The target is a type II toxin-antitoxin system HicB family antitoxin from Chloroflexota.

Target sequence: MTQRFAISVALDDYGHLTGSVPALEGCAATGRDMEEMLERLEEEVKLQLTDRGEIDGDIELVGYDIRVV

Starting nanobody, numbered sequentially along its chain: QVQLVESGGGLVQAGGSLRLSCAASGSVSSILMMGWYRQAPGKERELVAAIFIEIGPMYYADSVKGRFTISRDNAKNTVYLQMNSLKPEDTAVYYCAAFLTSTKKTYWGQGTQVTVSS

Backbone model:
Amino acid sequence: MTQRFAISVALDDYGHLTGSVPALEGCAATGRDMEEMLERLEEEVKLQLTDRGEIDGDIELVGYDIRVV
Amino acid sequence: QVQLVESGGGLVQAGGSLRLSCAASGSVSSILMMGWYRQAPGKERELVAAIFIEIGPMYYADSVKGRFTISRDNAKNTVYLQMNSLKPEDTAVYYCAAFLTSTKKTYWGQGTQVTVSS
């Protein structure tokens, strides 16, 4: 089963990206480009789902809602 | 996969202008973001400007706001960086980058040198 999570991405004044998952409170990660940020965010999602006992197969991050500050 | 071809770099006097181009080919339909990074000797690579395809917002580093403009030709999968009022501190190798949602990877061009003489 693939669990899909919509994400929000914010780009800051230094050009770094922070991704967050609205459905998972406090689930966020930062990277210097999209690829780095998404790798870290996926790890954070897996960690939080494992802590909640809700992991159920593969994870996919979708629905990129982009904010530029 | 995509291939990115940059052009337009060169030597220019301070106060001058250059226009960089980046043409994308290959699996272009899943490009979420295209942009320009730059790296000067001894410095970290920094994001200069970016455009998010379909969604529309644009990013500019503070050091280039008001001087640089990123734009996109929808029909050609090409982005441009118009660089006006160039300063010696803009001297760097400029890299085109594209992020694809299908692979979740960033693809890089070969880089083009921009040199601004005082």

All structures and effects on binding described here are computed predictions, and none has been measured.

## Mutant 1: positions 57 and 59

The nanobody receives leucine in place of Pro57 and tryptophan in place of Tyr59, both in CDR2. Pro57 rests on the target's Ile66 and Val68. Tyr59 lies against target Leu11, Gly15 and Val68 and hydrogen-bonds to the backbone of Asp13 and Gly15.

The pair is predicted to strengthen binding, and this mutant becomes the working design. Leu57 extends the proline's contacts to target Arg67. Trp59 adds packing against target Tyr14, and its hydrogen bonding goes to the backbone of Asp12 instead. The larger side chains probably bury more surface, although neither can be credited separately.

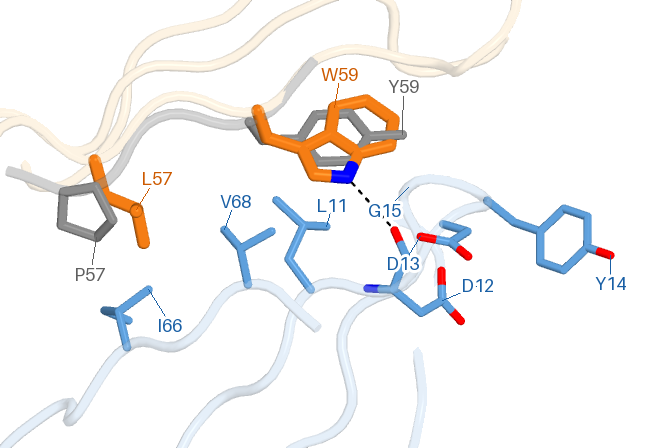
Leucine in place of Pro57 and tryptophan in place of Tyr59 (old side chains gray, new ones orange), with target residues including Leu11, Tyr14 and Val68 in blue. The close-ups each come from a single predicted structure, whose polar contacts are dashed; only those that persist from model to model count as bonds in the text.

## Mutant 2: positions 59 and 105

This mutant has asparagine in place of Trp59 and histidine in place of Lys105. The tryptophan covers target Leu11, Tyr14, Gly15 and Val68, while the lysine, in CDR3, leans on Glu35 in a target helix.

Predicted affinity decreases sharply. His105 stays against Glu35 and forms a hydrogen bond to it, but Asn59 reaches only Leu11 and Val68, and the binder's Thr101 leaves target Tyr64. Either swap could be responsible on this evidence.

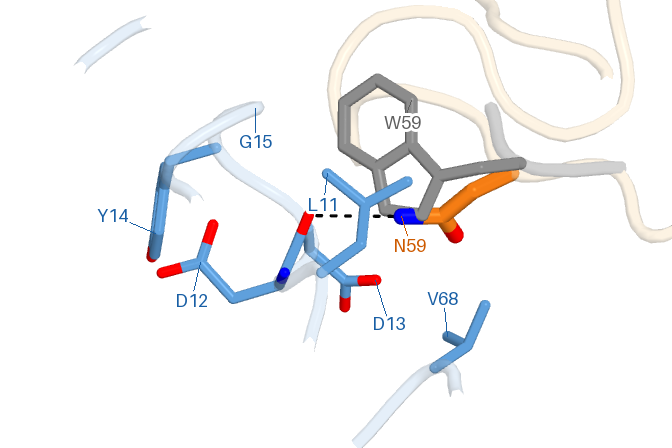
Asparagine in place of Trp59, near target Leu11, Tyr14, Gly15 and Val68.

## Mutant 3: position 59

Asparagine in place of Trp59 is now tested alone, removing the ring that spans the target's loop at Tyr14 and bonds to the Asp12 backbone.

The result is a large predicted loss. Asn59 touches only target Leu11, and binder Phe99 parts from target Glu35. New hydrogen bonds from binder Tyr37 and Lys104 to the target backbone do not compensate. This swap needs no help from His105 to do damage, probably because a small polar amide cannot cover a patch suited to a broad aromatic ring.

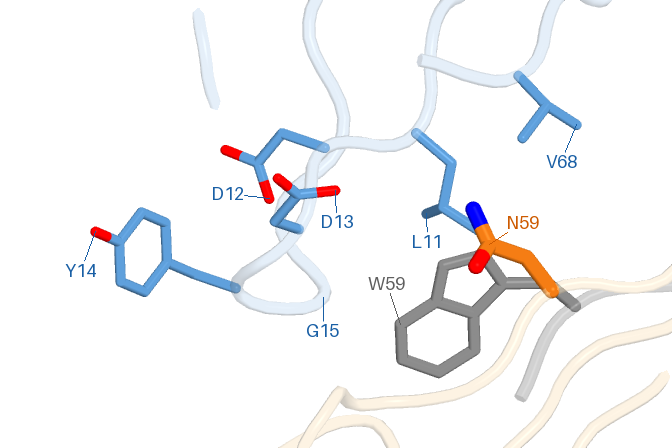
Asparagine in place of Trp59, beside target residues Leu11 through Gly15 and Val68.

## Mutant 4: position 99

The swap is tyrosine in place of Phe99, a CDR3 residue that sits against Met34, Glu35 and Leu38 of the target helix.

The mutant underperforms badly in silico. Tyr99 has the same neighbors, so the contacts do not explain the result. One possibility is that the added hydroxyl must shed water without finding a hydrogen-bond partner in return.

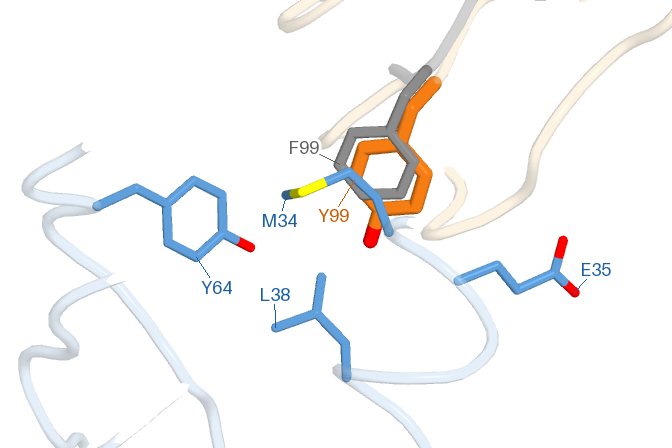
Tyrosine in place of Phe99, with target Met34, Glu35, Leu38 and Tyr64.

## Mutant 5: position 99

Leucine in place of Phe99 offers target Met34, Glu35 and Leu38 a branched aliphatic group where they had a flat ring.

This is predicted to be very harmful, and no reliable binding arrangement emerges, so there are no new contacts to examine. Since leucine is also hydrophobic, the site seems to depend on the size or shape of phenylalanine as well.

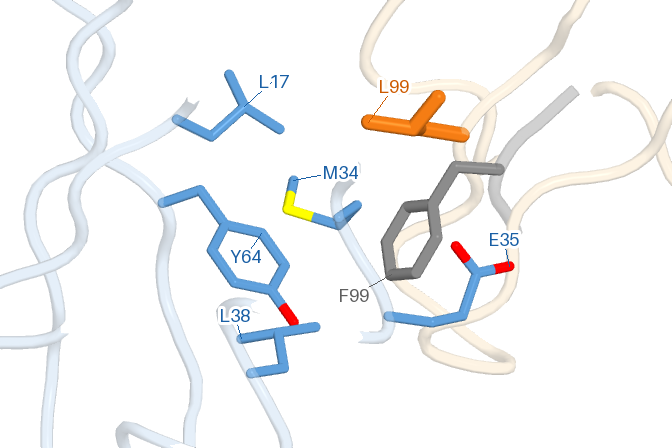
Leucine in place of Phe99, with target Leu17, Met34, Leu38 and Tyr64.

## Mutant 6: position 106

Further along CDR3 comes valine in place of Thr106, whose contact with the target is a backbone hydrogen bond to Glu35.

The swap is predicted to be helpful and joins the working design. Val106 keeps that bond and now nestles against target Asp33 and Glu35. Elsewhere, binder Tyr37 bonds to the backbone of target Arg32 and binder Lys104 forms a salt bridge with target Glu60, while Phe99 loses touch with Glu35. Valine has a methyl where threonine has a hydroxyl, which may improve local packing and let the loop settle differently.

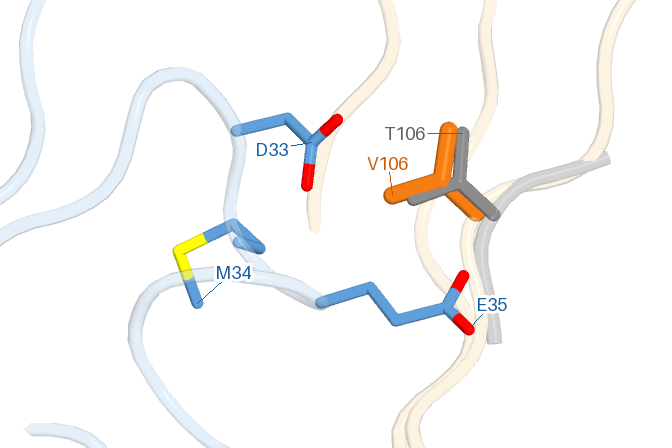
Valine in place of Thr106, beside target Asp33, Met34 and Glu35.

## Mutant 7: positions 32 and 99

Histidine in place of Leu32 is combined with leucine in place of Phe99. In the working design, Leu32 of CDR1 touches target Tyr64, and Phe99 meets that same tyrosine along with Met34 and Leu38.

The pair is predicted to weaken binding greatly, and the complex cannot be modelled with confidence. Leu99 was already damaging alone in the previous working design and may account for the loss, leaving the effect of His32 unknown.

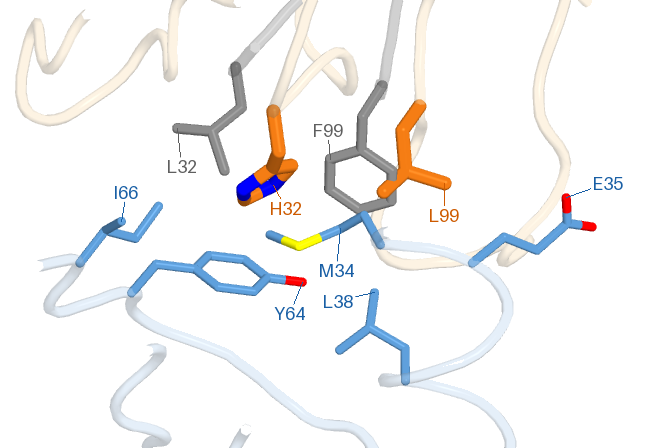
Histidine in place of Leu32 and leucine in place of Phe99, near target Met34, Leu38 and Tyr64.

## Mutant 8: positions 32 and 104

Here the binder carries methionine in place of Leu32 and leucine in place of Lys104. Leu32 contacts target Tyr64, and Lys104 lies along target Leu38 while pairing with Glu60.

A large predicted loss follows, with no trustworthy placement of the nanobody. Leucine cannot form the salt bridge, which is a plausible cause, but the more flexible methionine may also contribute.

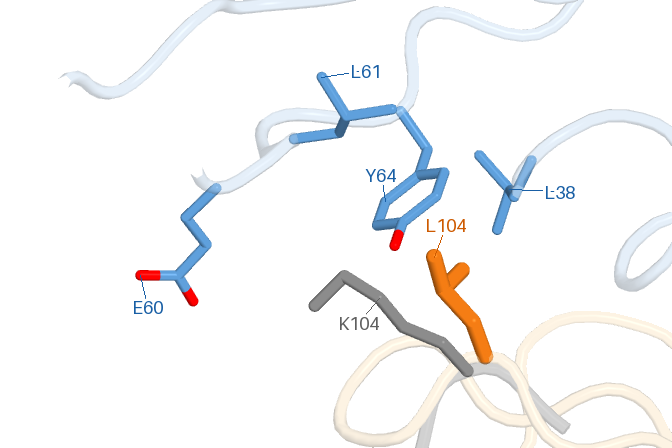
Leucine in place of Lys104, overlaid on the working design's pose near target Leu38, Glu60, Leu61 and Tyr64.

## Mutant 9: position 57

In CDR2, the swap is tyrosine in place of Leu57, which at this stage touches target Arg67 and Val68.

Predicted affinity increases, and Tyr57 is carried forward. It contacts only Val68. The binder's Trp59 also loses its bond to target Asp12, and its Lys104 no longer lies on target Leu38. These sparser contacts do not explain the gain, though the ring may cover Val68 more effectively.

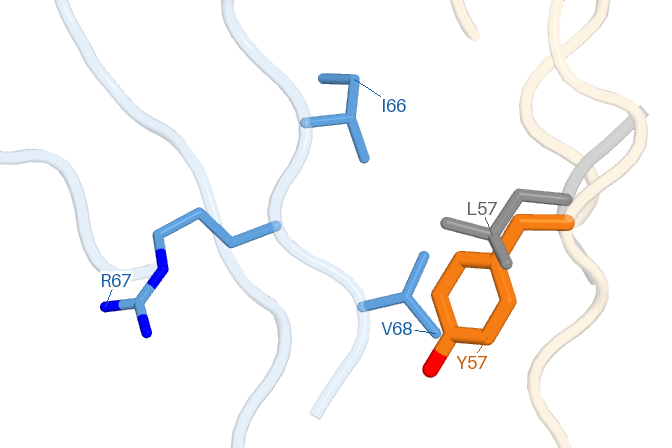
Tyrosine in place of Leu57, next to target Ile66, Arg67 and Val68.

## Mutant 10: position 52

This mutant puts aspartate in place of Phe52, a CDR2 residue whose ring presses on target Leu11 and Ile66.

It underperforms the working design by a wide margin in silico, and its position on the target is uncertain. A short, charged side chain probably leaves these hydrophobic residues uncovered and is itself costly to bury.

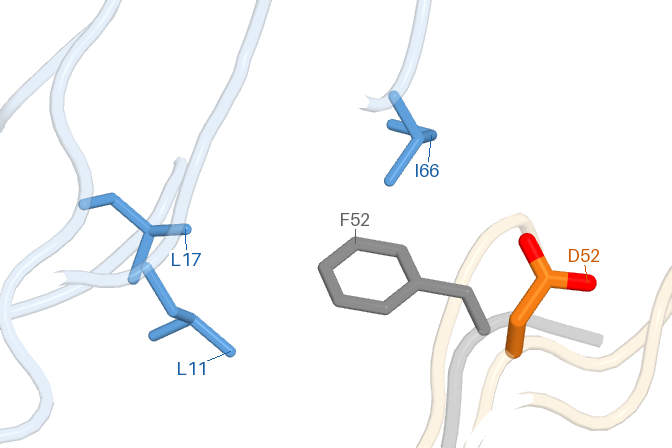
Aspartate in place of Phe52, overlaid on the working design's pose beside target Leu11, Leu17 and Ile66.

## Mutant 11: position 52

Tyrosine in place of Phe52 adds a hydroxyl to the ring that meets target Leu11 and Ile66.

The swap is predicted to be strongly harmful. Tyr52 retains both partners, and binder Trp59 even recovers its bond to target Asp12, so the contacts give no clear cause. Taken with the aspartate result, this suggests that the patch tolerates polar groups poorly, even on an aromatic ring.

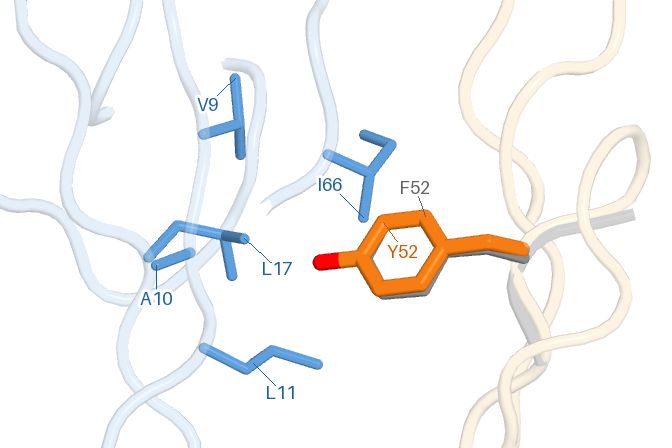
Tyrosine in place of Phe52, among target Val9, Leu11, Leu17 and Ile66.

## Mutant 12: position 99

Next is methionine in place of Phe99, the ring lodged against target Met34, Leu38 and Tyr64.

Predicted affinity decreases steeply, and no dependable complex is obtained. Like leucine, methionine is nonpolar but has no rigid, flat face, which may be what allows phenylalanine to span the helix and Tyr64.

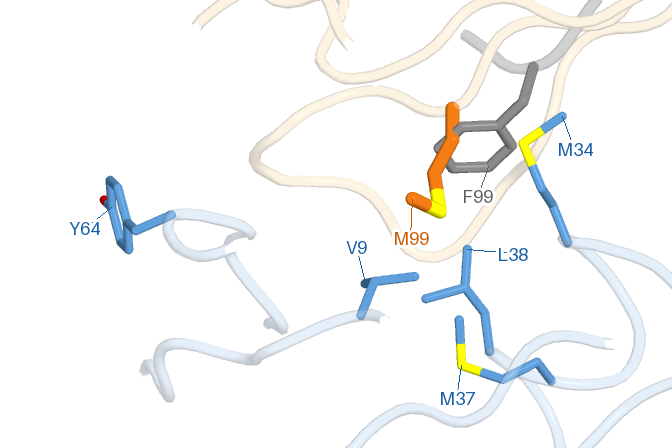
Methionine in place of Phe99, among target Met34, Met37, Leu38 and Tyr64.

## Mutant 13: position 50

Isoleucine in place of Ala50 enlarges a CDR2 side chain that only grazes target Leu11.

The change is predicted to weaken binding. Ile50 still makes only marginal contact with Leu11, and the binder's framework residue Leu47 loses its own contact there. The extra bulk seems to disturb a neighbor without adding useful packing.

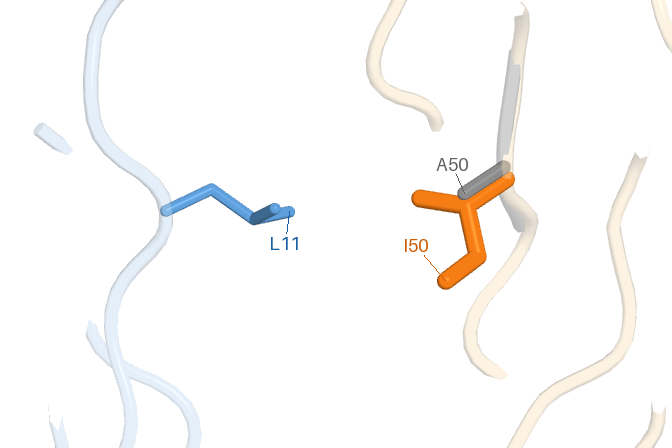
Isoleucine in place of Ala50, near target Leu11.

## Mutant 14: position 99

Tyrosine in place of Phe99 returns, now in a working design that includes Val106 and Tyr57 and whose Phe99 contacts target Met34, Leu38 and Tyr64.

The outcome is a predicted loss, though less severe than in mutant 4. Tyr99 keeps the packing and hydrogen-bonds to Tyr64, while binder Trp108 gains contact with target Asp33. Finding a partner may repay part of the cost of burying the hydroxyl, but a new hydrogen bond need not be a net benefit.

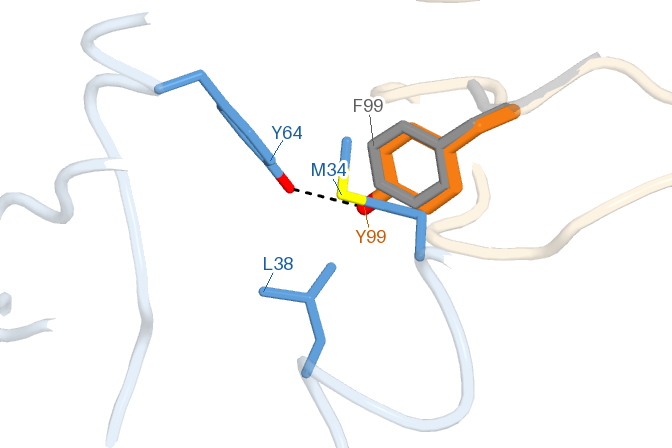
Tyrosine in place of Phe99, with target Met34, Leu38 and Tyr64.

## Mutant 15: position 104

The binder takes threonine in place of Lys104, the CDR3 residue that forms a salt bridge with target Glu60.

This is predicted to be very harmful, and the model settles on no convincing interface. Threonine is polar but has neither the charge nor the reach of lysine, so loss of the ion pair is the likely reason.

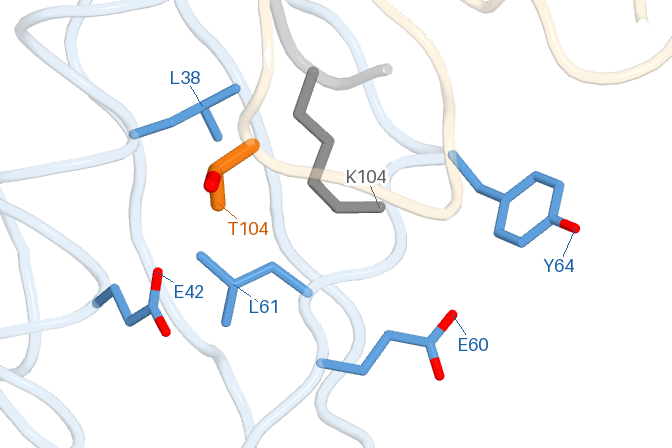
Threonine in place of Lys104, near target Leu38, Glu42 and Glu60.

## Mutant 16: position 104

Glycine in place of Lys104 removes the side chain that pairs with target Glu60.

Predicted affinity falls greatly, and the bound arrangement is again unresolved. Glycine may loosen the loop, but the simplest reading is that it lacks a positive charge, as do the threonine and leucine tried here.

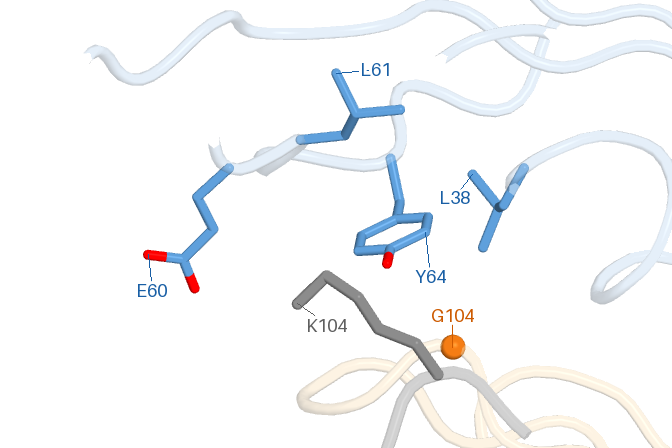
Glycine in place of Lys104, overlaid on the working design's pose near target Leu38, Glu60, Leu61 and Tyr64.

## The resulting design

The best design overall is mutant 9, with tyrosine in place of Pro57, tryptophan in place of Tyr59 and valine in place of Thr106. It far outperforms the starting nanobody in silico, and its interface is modelled with confidence.

Final sequence: QVQLVESGGGLVQAGGSLRLSCAASGSVSSILMMGWYRQAPGKERELVAAIFIEIGYMWYADSVKGRFTISRDNAKNTVYLQMNSLKPEDTAVYYCAAFLTSTKKVYWGQGTQVTVSS

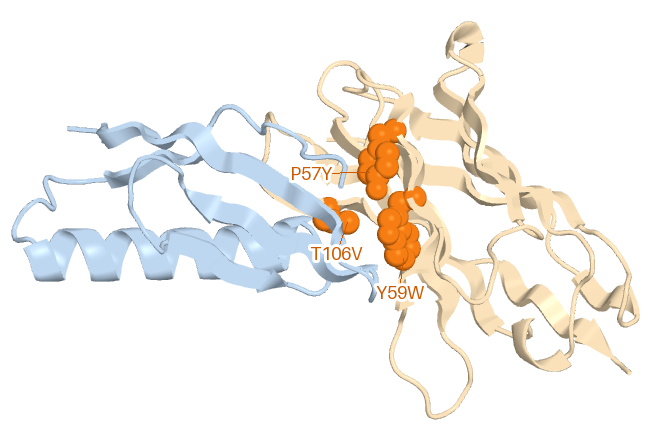
The whole final complex, with the target pale blue, the binder pale orange, and the changed side chains Tyr57, Trp59 and Val106 as orange spheres.

## What this target wants from a binder

The predictions favor an aromatic CDR2 surface over the target's hydrophobic residues: Phe52 on Leu11 and Ile66, Tyr57 on Val68, and Trp59 on Leu11, Tyr14 and Gly15. In CDR3 they favor phenylalanine at 99, against target Met34, Leu38 and Tyr64, over every alternative tried. Binder Leu32 also touches Tyr64, but its importance is never tested alone.

Toward the target's acidic residues, the predictions favor a long, positive side chain at 104 to pair with Glu60, and valine at 106 against Asp33 and Glu35. Binder Lys105 forms a salt bridge with Glu35, although no mutant isolates its contribution.

The changes to avoid, by these predictions, are a hydroxyl at 52 or 99, a negative charge at 52, a nonaromatic residue at 99, a small polar residue at 59, added bulk at 50 and loss of the lysine at 104.